Student: The target is a STAS/SEC14 domain-containing protein from Aquabacterium sp.
Target sequence: MPYTMAFDQEGSYLTVIHTGLVTLDELERGRIEATQRLQDANCLRMMVNLLGKQQELSAFDLYRFNVGNAAALPPLLRVAVLHRPEHRREADYMAELAQRSGINLNVFTQHDLAIEWLLSGQRLSDLPLA
Starting nanobody, its residues numbered sequentially along the chain: QVQLQESGGGLVQPGGSLRLSCAASGSISGFDILGWYRQDPGKGRELVALISNGFPAMYAGSVKGRFTISRDNAKNTVYLEMSSLKPEDTAVYYCNAEVFGRGGYVDDFWGQGTQVTVSS

Backbone model:
């Protein structure tokens, strides 16, 4: 069971949960499914929960994953990533790569702070003009 | 379908230099990630260098400062400039290209490999 995903009760954001030995291939497959679900629900908020991930990915794999994110993620998507404190080096690099690509992604160690940030931005449907 | 062809391998003495080339066929539809890998007999392929538009090139620690990856977009060709070669650099070198499609599907393409041998 590489990952699970579900919307919150109000449909405000999608949560993707990875556990165990998480590979680049698993992250890429998760991205395909998550992108489809976000599109179907017209949702631009996602939580990626990596608290259950056993080990850090290599810098090479993070680089490759980010290039794919830049190519495939919706441009206005807002992403919160939850990570173990001991995976800070991975999380910091992930955030750096996202910033270079213009991907709206922040990293957190606390679920409540991640959710607060994720919901603090305006929803696309609330904007006066598209 | 993209086809990749490596060239420029050969036998070289320690401390020597080689330039590997990887030419792509087909349309000039961009590659998202280009890379060089190498493989010793009986082992898996090891990543050597990656390049992508908008990002600095990335290198394995064992080759950083000695190898340089570059691309010529007009020729659809990627290069690996290798200098200060060591016996441990002996391997078959493979070119790889990754292309991300709609929905985030990943296609990757491999060349046939070129042998680099560093020996006195």
């Amino acid at each position: 069971m590489p990952y699970t995903m579900a919307f919150d009760q109000e449909g405000s954001y999608l949560t993707v949960i990875h556990t165990g030995l998480v590979t680049l291939d698993e992250l890429e497959r998760g991205r395909i499914e998550a992108t489809q679900r976000l599109q179907d629900a017209n949702c631009l908020r996602m939580m990626v929960n990596l608290l259950g991930k056993q080990q850090e990915l290599s810098a090479f794999d993070l680089y490759r994953f980010n290039v794919g994110n830049a190519a495939a993620l919706p441009p206005l998507l807002r992403v919160a990533v939850l990570h173990r404190p001991e995976h800070r080096r991975e999380a910091d690099y992930m955030a750096e790569l996202a910033q270079r690509s213009g991907i709206n992604l922040n990293v957190f160690t606390q679920h409540d702070l991640a959710i607060e940030w994720l919901l603090s931005g305006q929803r696309l449907s609330d904007l006066p003009l598209a | 379908q993209v086809q990749l062809q490596e060239s420029g391998g050969g036998l070289v003495q320690p401390g020597g230099s080689l330039r590997l080339s990887c030419a792509a066929s087909g349309s000039i539809s961009g590659f998202d990630i280009l890379g060089w890998y190498r493989q010793d007999p009986g082992k898996g392929r090891e990543l050597v260098a990656l390049i992508s538009n908008g990002f600095p090139a990335m290198y394995a620690g064992s080759v950083k400062g000695r190898f340089t990856i570059s691309r010529d977009n007009a020729k659809n060709t990627v290069y690996l400039e290798m200098s200060s070669l060591k016996p441990e650099d002996t391997a078959v070198y493979y070119c790889n290209a990754e292309v991300f499609g709609r929905g985030g599907y990943v296609d990757d393409f491999w060349g046939q490999g070129t042998q680099v041998t560093v020996s006195s």
Every structure here, and every verdict on binding, is a computer prediction; nothing was measured. Take F55L first, in CDR2 of the binder. Rate F55L as a modification to the binder's binding.

Tutor: Beneficial, most likely. In the starting design, the binder's F55 rests against Y63, V67, L97 and R100 of the target. L55 keeps Y63, L97 and R100 but gives up V67. The contacts alone don't explain a gain, since one is lost and none is added. What they do show is that this spot accepts a greasy side chain without an aromatic ring. F55L joins the reference.

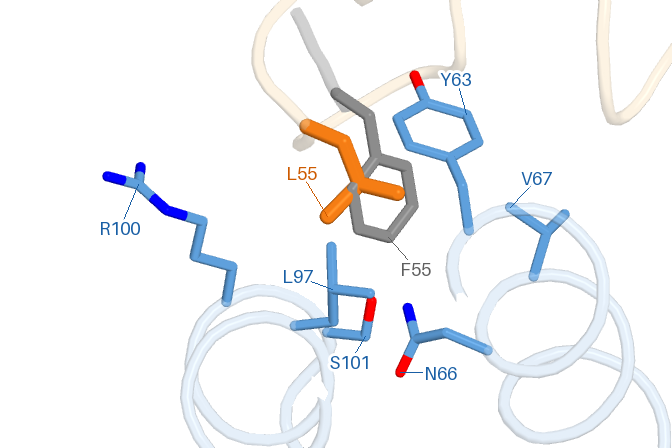
Close-up of F55L, with the old side chain in gray, the new one in orange and target residues Y63, N66, V67, L97, R100 and S101 in blue. The close-ups each come from a single predicted structure, whose polar contacts are dashed; the text follows the consensus of the predictions, so the two can differ.

Student: The next design changes CDR3 in two places, F100L + G101E. What verdict would you give it for binding the target?

Tutor: Unfavourable; binding is predicted to go down. The binder's F100 lies against V67, G68 and A71 of the target, while L100 reaches only V67. Next door, G101 lightly grazes the target's A72, and E101 has no steady contact at all. A likely reason is that leucine is too small to cover the surface the phenylalanine ring covered. The substitutions were made together, though, so the loss can't be pinned on either one. The reference still differs from the start only by F55L.

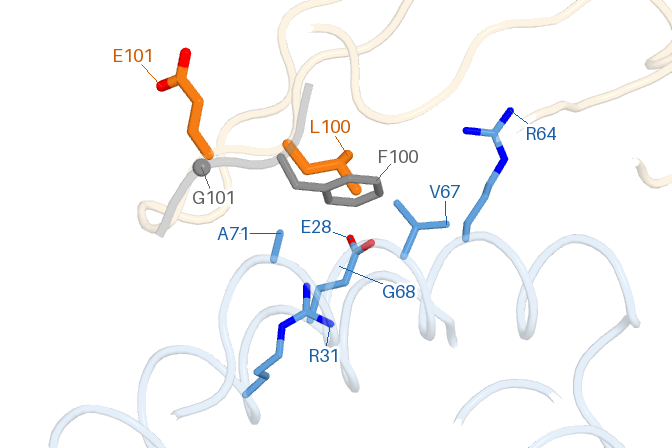
Close-up of F100L + G101E, with target residues E28, R31, R64, V67, G68 and A71.

Student: Now L50D, in CDR2. If it were made, would binding to the target suffer?

Tutor: Yes, binding would be expected to suffer. L50 sits against the target's F60, Y63 and R64. D50 forms a hydrogen bond to Y63 and stays close to it, but F60 and R64 drop out. The likely reason is that a charged side chain is a poor swap for a greasy one beside aromatic residues, and one hydrogen bond doesn't make up for it. The binder also settles into a different pose, so a residue-by-residue comparison is only approximate. The reference is unchanged.

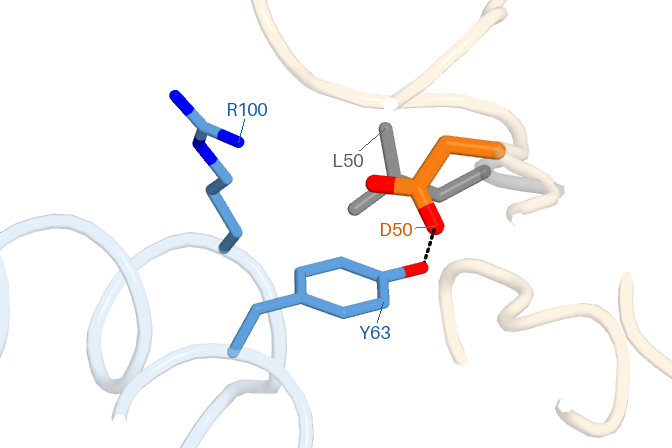
Close-up of L50D, with the old binder laid onto the new pose and target residues Y63 and R100 drawn.

Student: Next, S52A + E98V, one substitution in CDR2 and one in CDR3. Rate the pair as a modification to the binder's binding.

Tutor: Beneficial, most likely. At position 52 the hydrogen bond to the target's Y63 comes from the binder's backbone, so it survives the loss of the serine side chain. A52 still touches Y63 and now meets V67 too. At position 98, the glutamate's salt bridge with the target's R64 is gone, and V98 simply lies against R64. Meanwhile the binder's D108 picks up a salt bridge with that same arginine. Perhaps the pair works because R64 keeps an acidic partner while the binder becomes greasier, but nothing here separates the two substitutions. Both join F55L in the reference.

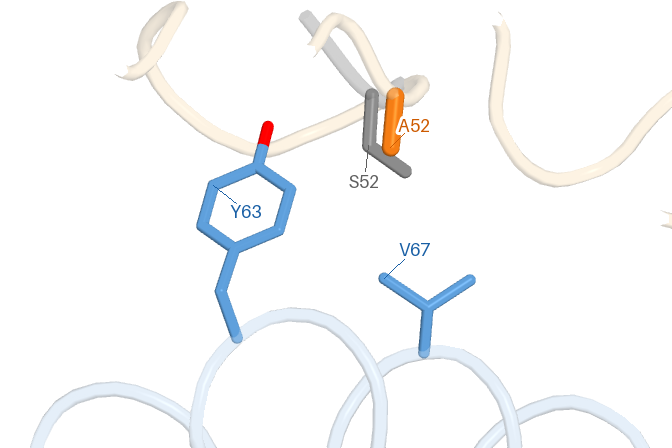
Close-up of S52A, from the design S52A + E98V, with target residues Y63 and V67.

Student: Moving to CDR1, what verdict would you give D32E for binding the target?

Tutor: Unfavourable; binding is predicted to go down. D32 only skims V67 and A71 of the target. E32, with the same charge on a longer side chain, presses against V67, and V98 of the binder loses its contact with R64. The inference is that the extra length brings a charged group up to a greasy valine that can't pair with it. The reference keeps D32.

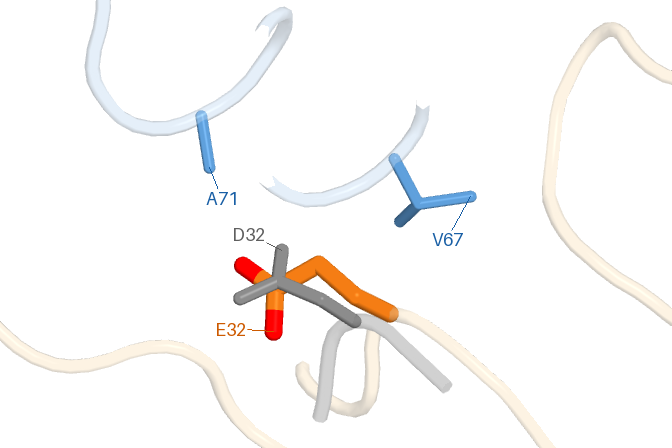
Close-up of D32E, with target residues V67 and A71.

Student: V106Y is in CDR3. If it were made, would binding to the target suffer?

Tutor: Yes, the models expect it to suffer. V106 just grazes the target's E28, R31 and R64. Y106 makes fuller contact with E28 and R64, yet the binder's A60 lets go of F60. Perhaps the bulky ring gains ground locally while unsettling the fit elsewhere. More contact at the altered residue is no guarantee of a better design. V106 stays in the reference.

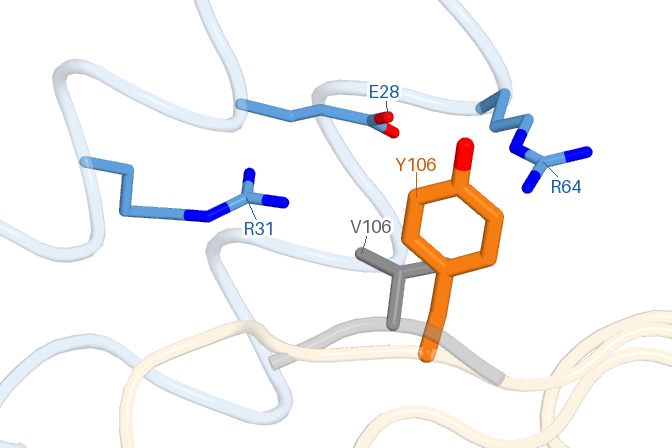
Close-up of V106Y, with target residues E28, R31 and R64.

Student: Back to position 32. Rate D32N as a modification to the binder's binding.

Tutor: Neutral, most likely. N32 is nearly the same size as aspartate but uncharged, and it skims V67 and A71 just as D32 does. With so little contact before or after, the charge at this position seems to matter little as long as the side chain stays short. The reference doesn't change.

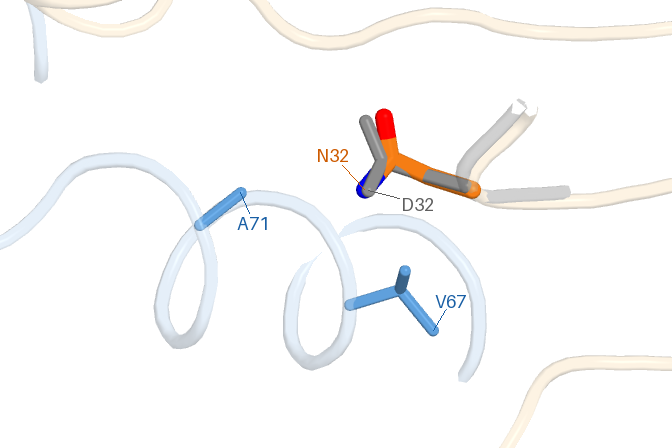
Close-up of D32N, with target residues V67 and A71.

Student: What about D32F + I51V, which pairs a CDR1 substitution with one in CDR2? What verdict would you give it for binding the target?

Tutor: Neutral; binding is predicted to stay flat. F32 still only brushes V67, and V51 only brushes Y63, as I51 did. The larger shifts are in neighbouring binder residues: F31 now meets A70 and A71 of the target, and I33 reaches Y63, while A52 loses V67 and A60 loses F60. Those gains and losses may roughly cancel. The reference stands.

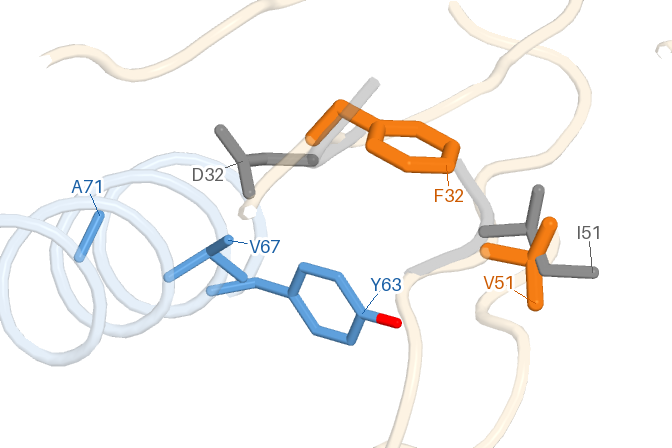
Close-up of D32F + I51V, with target residues Y63, V67 and A71.

Student: Position 50 again, this time L50I. If it were made, would binding to the target suffer?

Tutor: No, it would be expected to hold steady. In the current reference L50 rests on Y63; I50 does the same and also touches F60. Isoleucine is as greasy as leucine and about the same size, which probably explains why it is tolerated here when aspartate was not. The extra contact brings no predicted gain, so L50 stays.

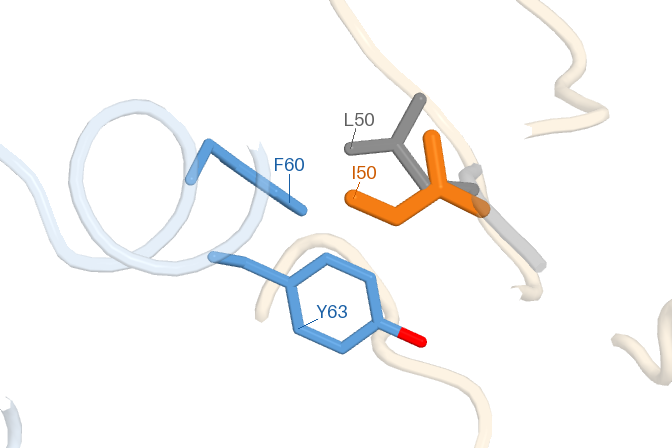
Close-up of L50I, with target residues F60 and Y63.

Student: Next to the L55 we kept is P56. Rate P56L as a modification to the binder's binding.

Tutor: Harmful, most likely, and by a large margin. P56 gives a backbone hydrogen bond to the target's Y63 and lies against R100. L56 keeps the hydrogen bond but loses R100. Leucine is greasy too, so greasiness alone isn't what this position needs; proline's rigid shape may be part of it. The one lost contact doesn't clearly account for so large a drop. The reference keeps P56.

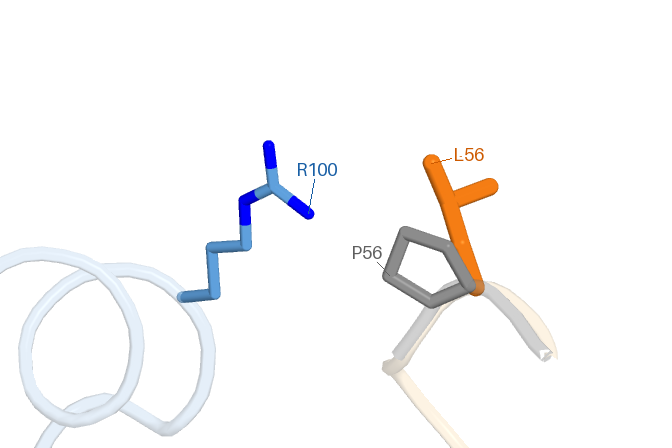
Close-up of P56L, with target residue R100.

Student: Now D32F without its earlier partner. What verdict would you give it for binding the target?

Tutor: Neutral; binding is predicted to stay flat. The contacts shift just as they did in the pair: F31 gains A70 and A71, I33 gains Y63, A52 loses V67 and A60 loses F60. So the rearrangement comes with D32F and doesn't need I51V. Again, the trade appears to be about even. D32 remains in the reference.

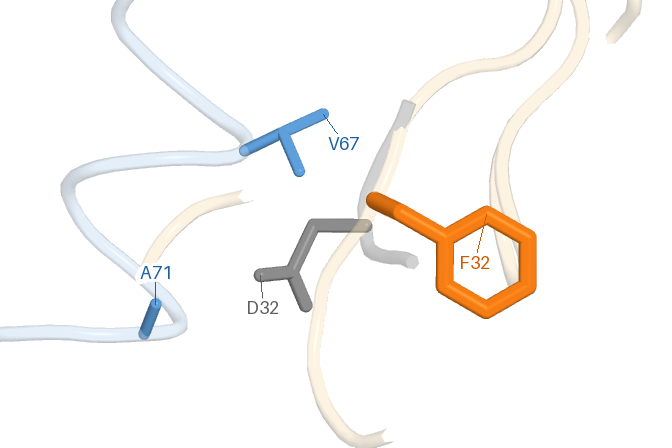
Close-up of D32F, with target residues V67 and A71.

Student: G54D puts an acid in CDR2, near the target's R100. If it were made, would binding to the target suffer?

Tutor: Yes, the prediction is that it would. Opposite charges might look promising, but D54 only grazes R100, as G54 did, and no salt bridge forms. Elsewhere the binder's A52 loses V67, A60 loses F60 and V98 loses R64. One plausible reason is that glycine, having no side chain, lets the loop take a shape that aspartate disturbs. G54 stays.

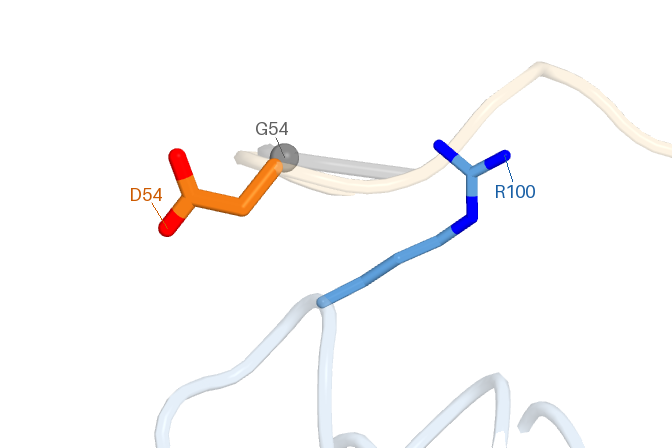
Close-up of G54D, with target residue R100.

Student: M58V is also in CDR2. Rate it as a modification to the binder's binding.

Tutor: Beneficial, most likely. M58 touches A59, F60, Y63 and Y93 of the target; the shorter V58 keeps only F60 and Y63. The contact list would suggest a loss, so it doesn't explain the result. One possibility is that valine, being stiffer than methionine, gives up less freedom when it is held in place. M58V joins the reference, alongside F55L, S52A and E98V.

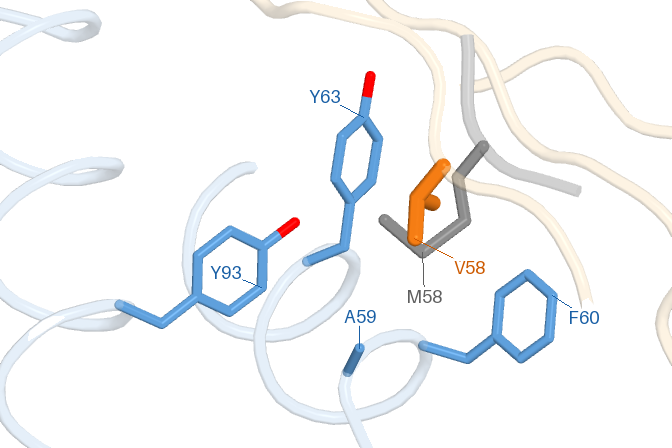
Close-up of M58V, with target residues A59, F60, Y63 and Y93.

Student: And I51V by itself, against that updated reference? What verdict would you give it for binding the target?

Tutor: Neutral; binding is predicted to stay flat. I51 and V51 both just skim Y63. Trimming a little greasy bulk from a residue with so slight a contact probably has little to act on. I51 stays.

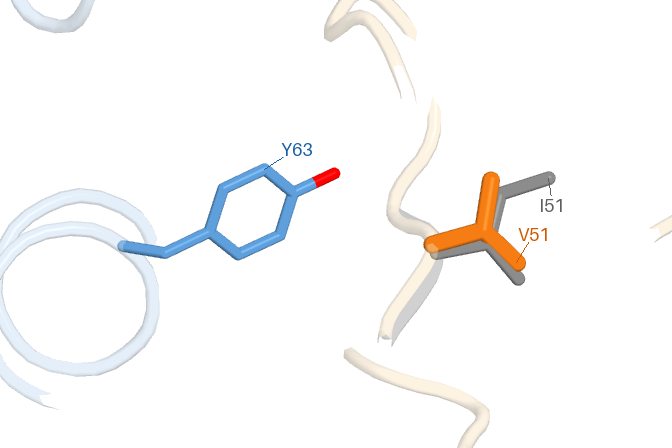
Close-up of I51V, with target residue Y63.

Student: In CDR1 there is also I33L. If it were made, would binding to the target suffer?

Tutor: No, it should hold steady. I33 sits against R64 and V67 of the target, and L33 keeps both while adding Y63. The two side chains are alike in size and greasiness, which fits the flat result. The reference keeps I33.

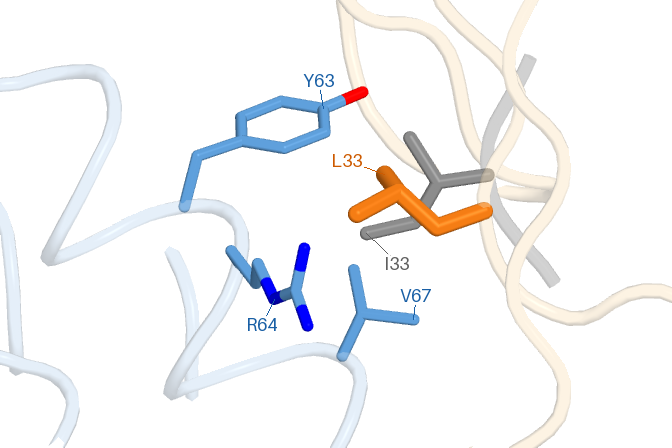
Close-up of I33L, with target residues Y63, R64 and V67.

Student: Then A57P, in CDR2, right beside P56. Rate it as a modification to the binder's binding.

Tutor: Neutral, most likely. A57 and P57 both make only a faint contact with Y63. The position seems to contribute little directly, and the loop apparently accepts a second proline. The reference stays as it was.

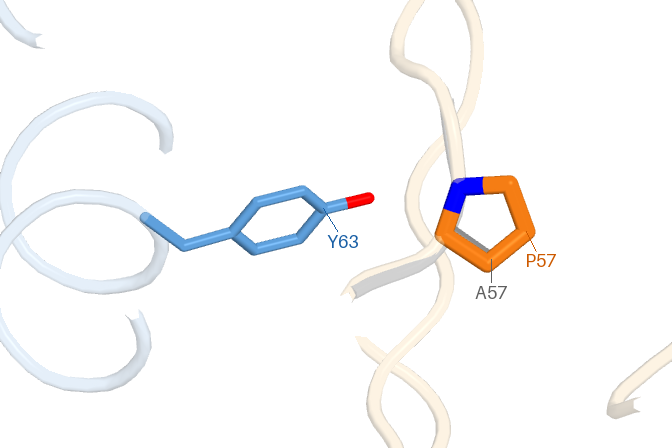
Close-up of A57P, with target residue Y63.

Student: So which design comes out on top?

Tutor: The one carrying F55L, S52A, E98V and M58V, which is predicted to bind far better than the starting nanobody.
Final binder sequence: QVQLQESGGGLVQPGGSLRLSCAASGSISGFDILGWYRQDPGKGRELVALIANGLPAVYAGSVKGRFTISRDNAKNTVYLEMSSLKPEDTAVYYCNAVVFGRGGYVDDFWGQGTQVTVSS

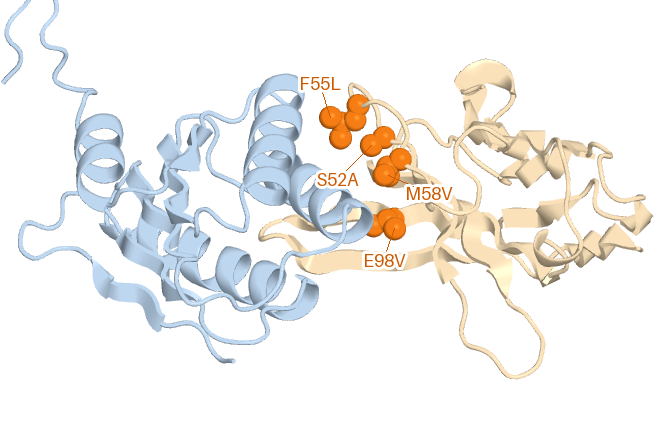
The whole final complex, with the target in pale blue, the binder in pale orange and the side chains that differ from the start as orange spheres.

Student: What does this target want from a binder?

Tutor: The predictions favor a greasy CDR2 surface set against the target's helices, centred on F60 and Y63. Position 50 should be leucine or isoleucine, not aspartate. Position 58 does better with valine than methionine, and position 55 better with leucine than phenylalanine, near Y63, L97 and R100. P56 is worth keeping: its backbone bonds to Y63, its side chain meets R100, and leucine there is predicted to be very costly. G54 is best left without a side chain, at least an acidic one.

In CDR1, position 33 takes isoleucine or leucine against R64 and V67. Position 32 tolerates aspartate, asparagine or phenylalanine, but not glutamate.

In CDR3, F100 covers V67, G68 and A71, and keeping it looks sensible, though its one replacement was tested together with G101E. V106 should not become tyrosine. D108 supplies an acidic partner for R64, and alanine at 52 with valine at 98 suits the site as a pair; their separate shares are unknown.

Above all, avoid placing acids against the greasy patch, and don't judge a substitution by how much it touches: F55L and M58V both lose contacts and are still predicted to help.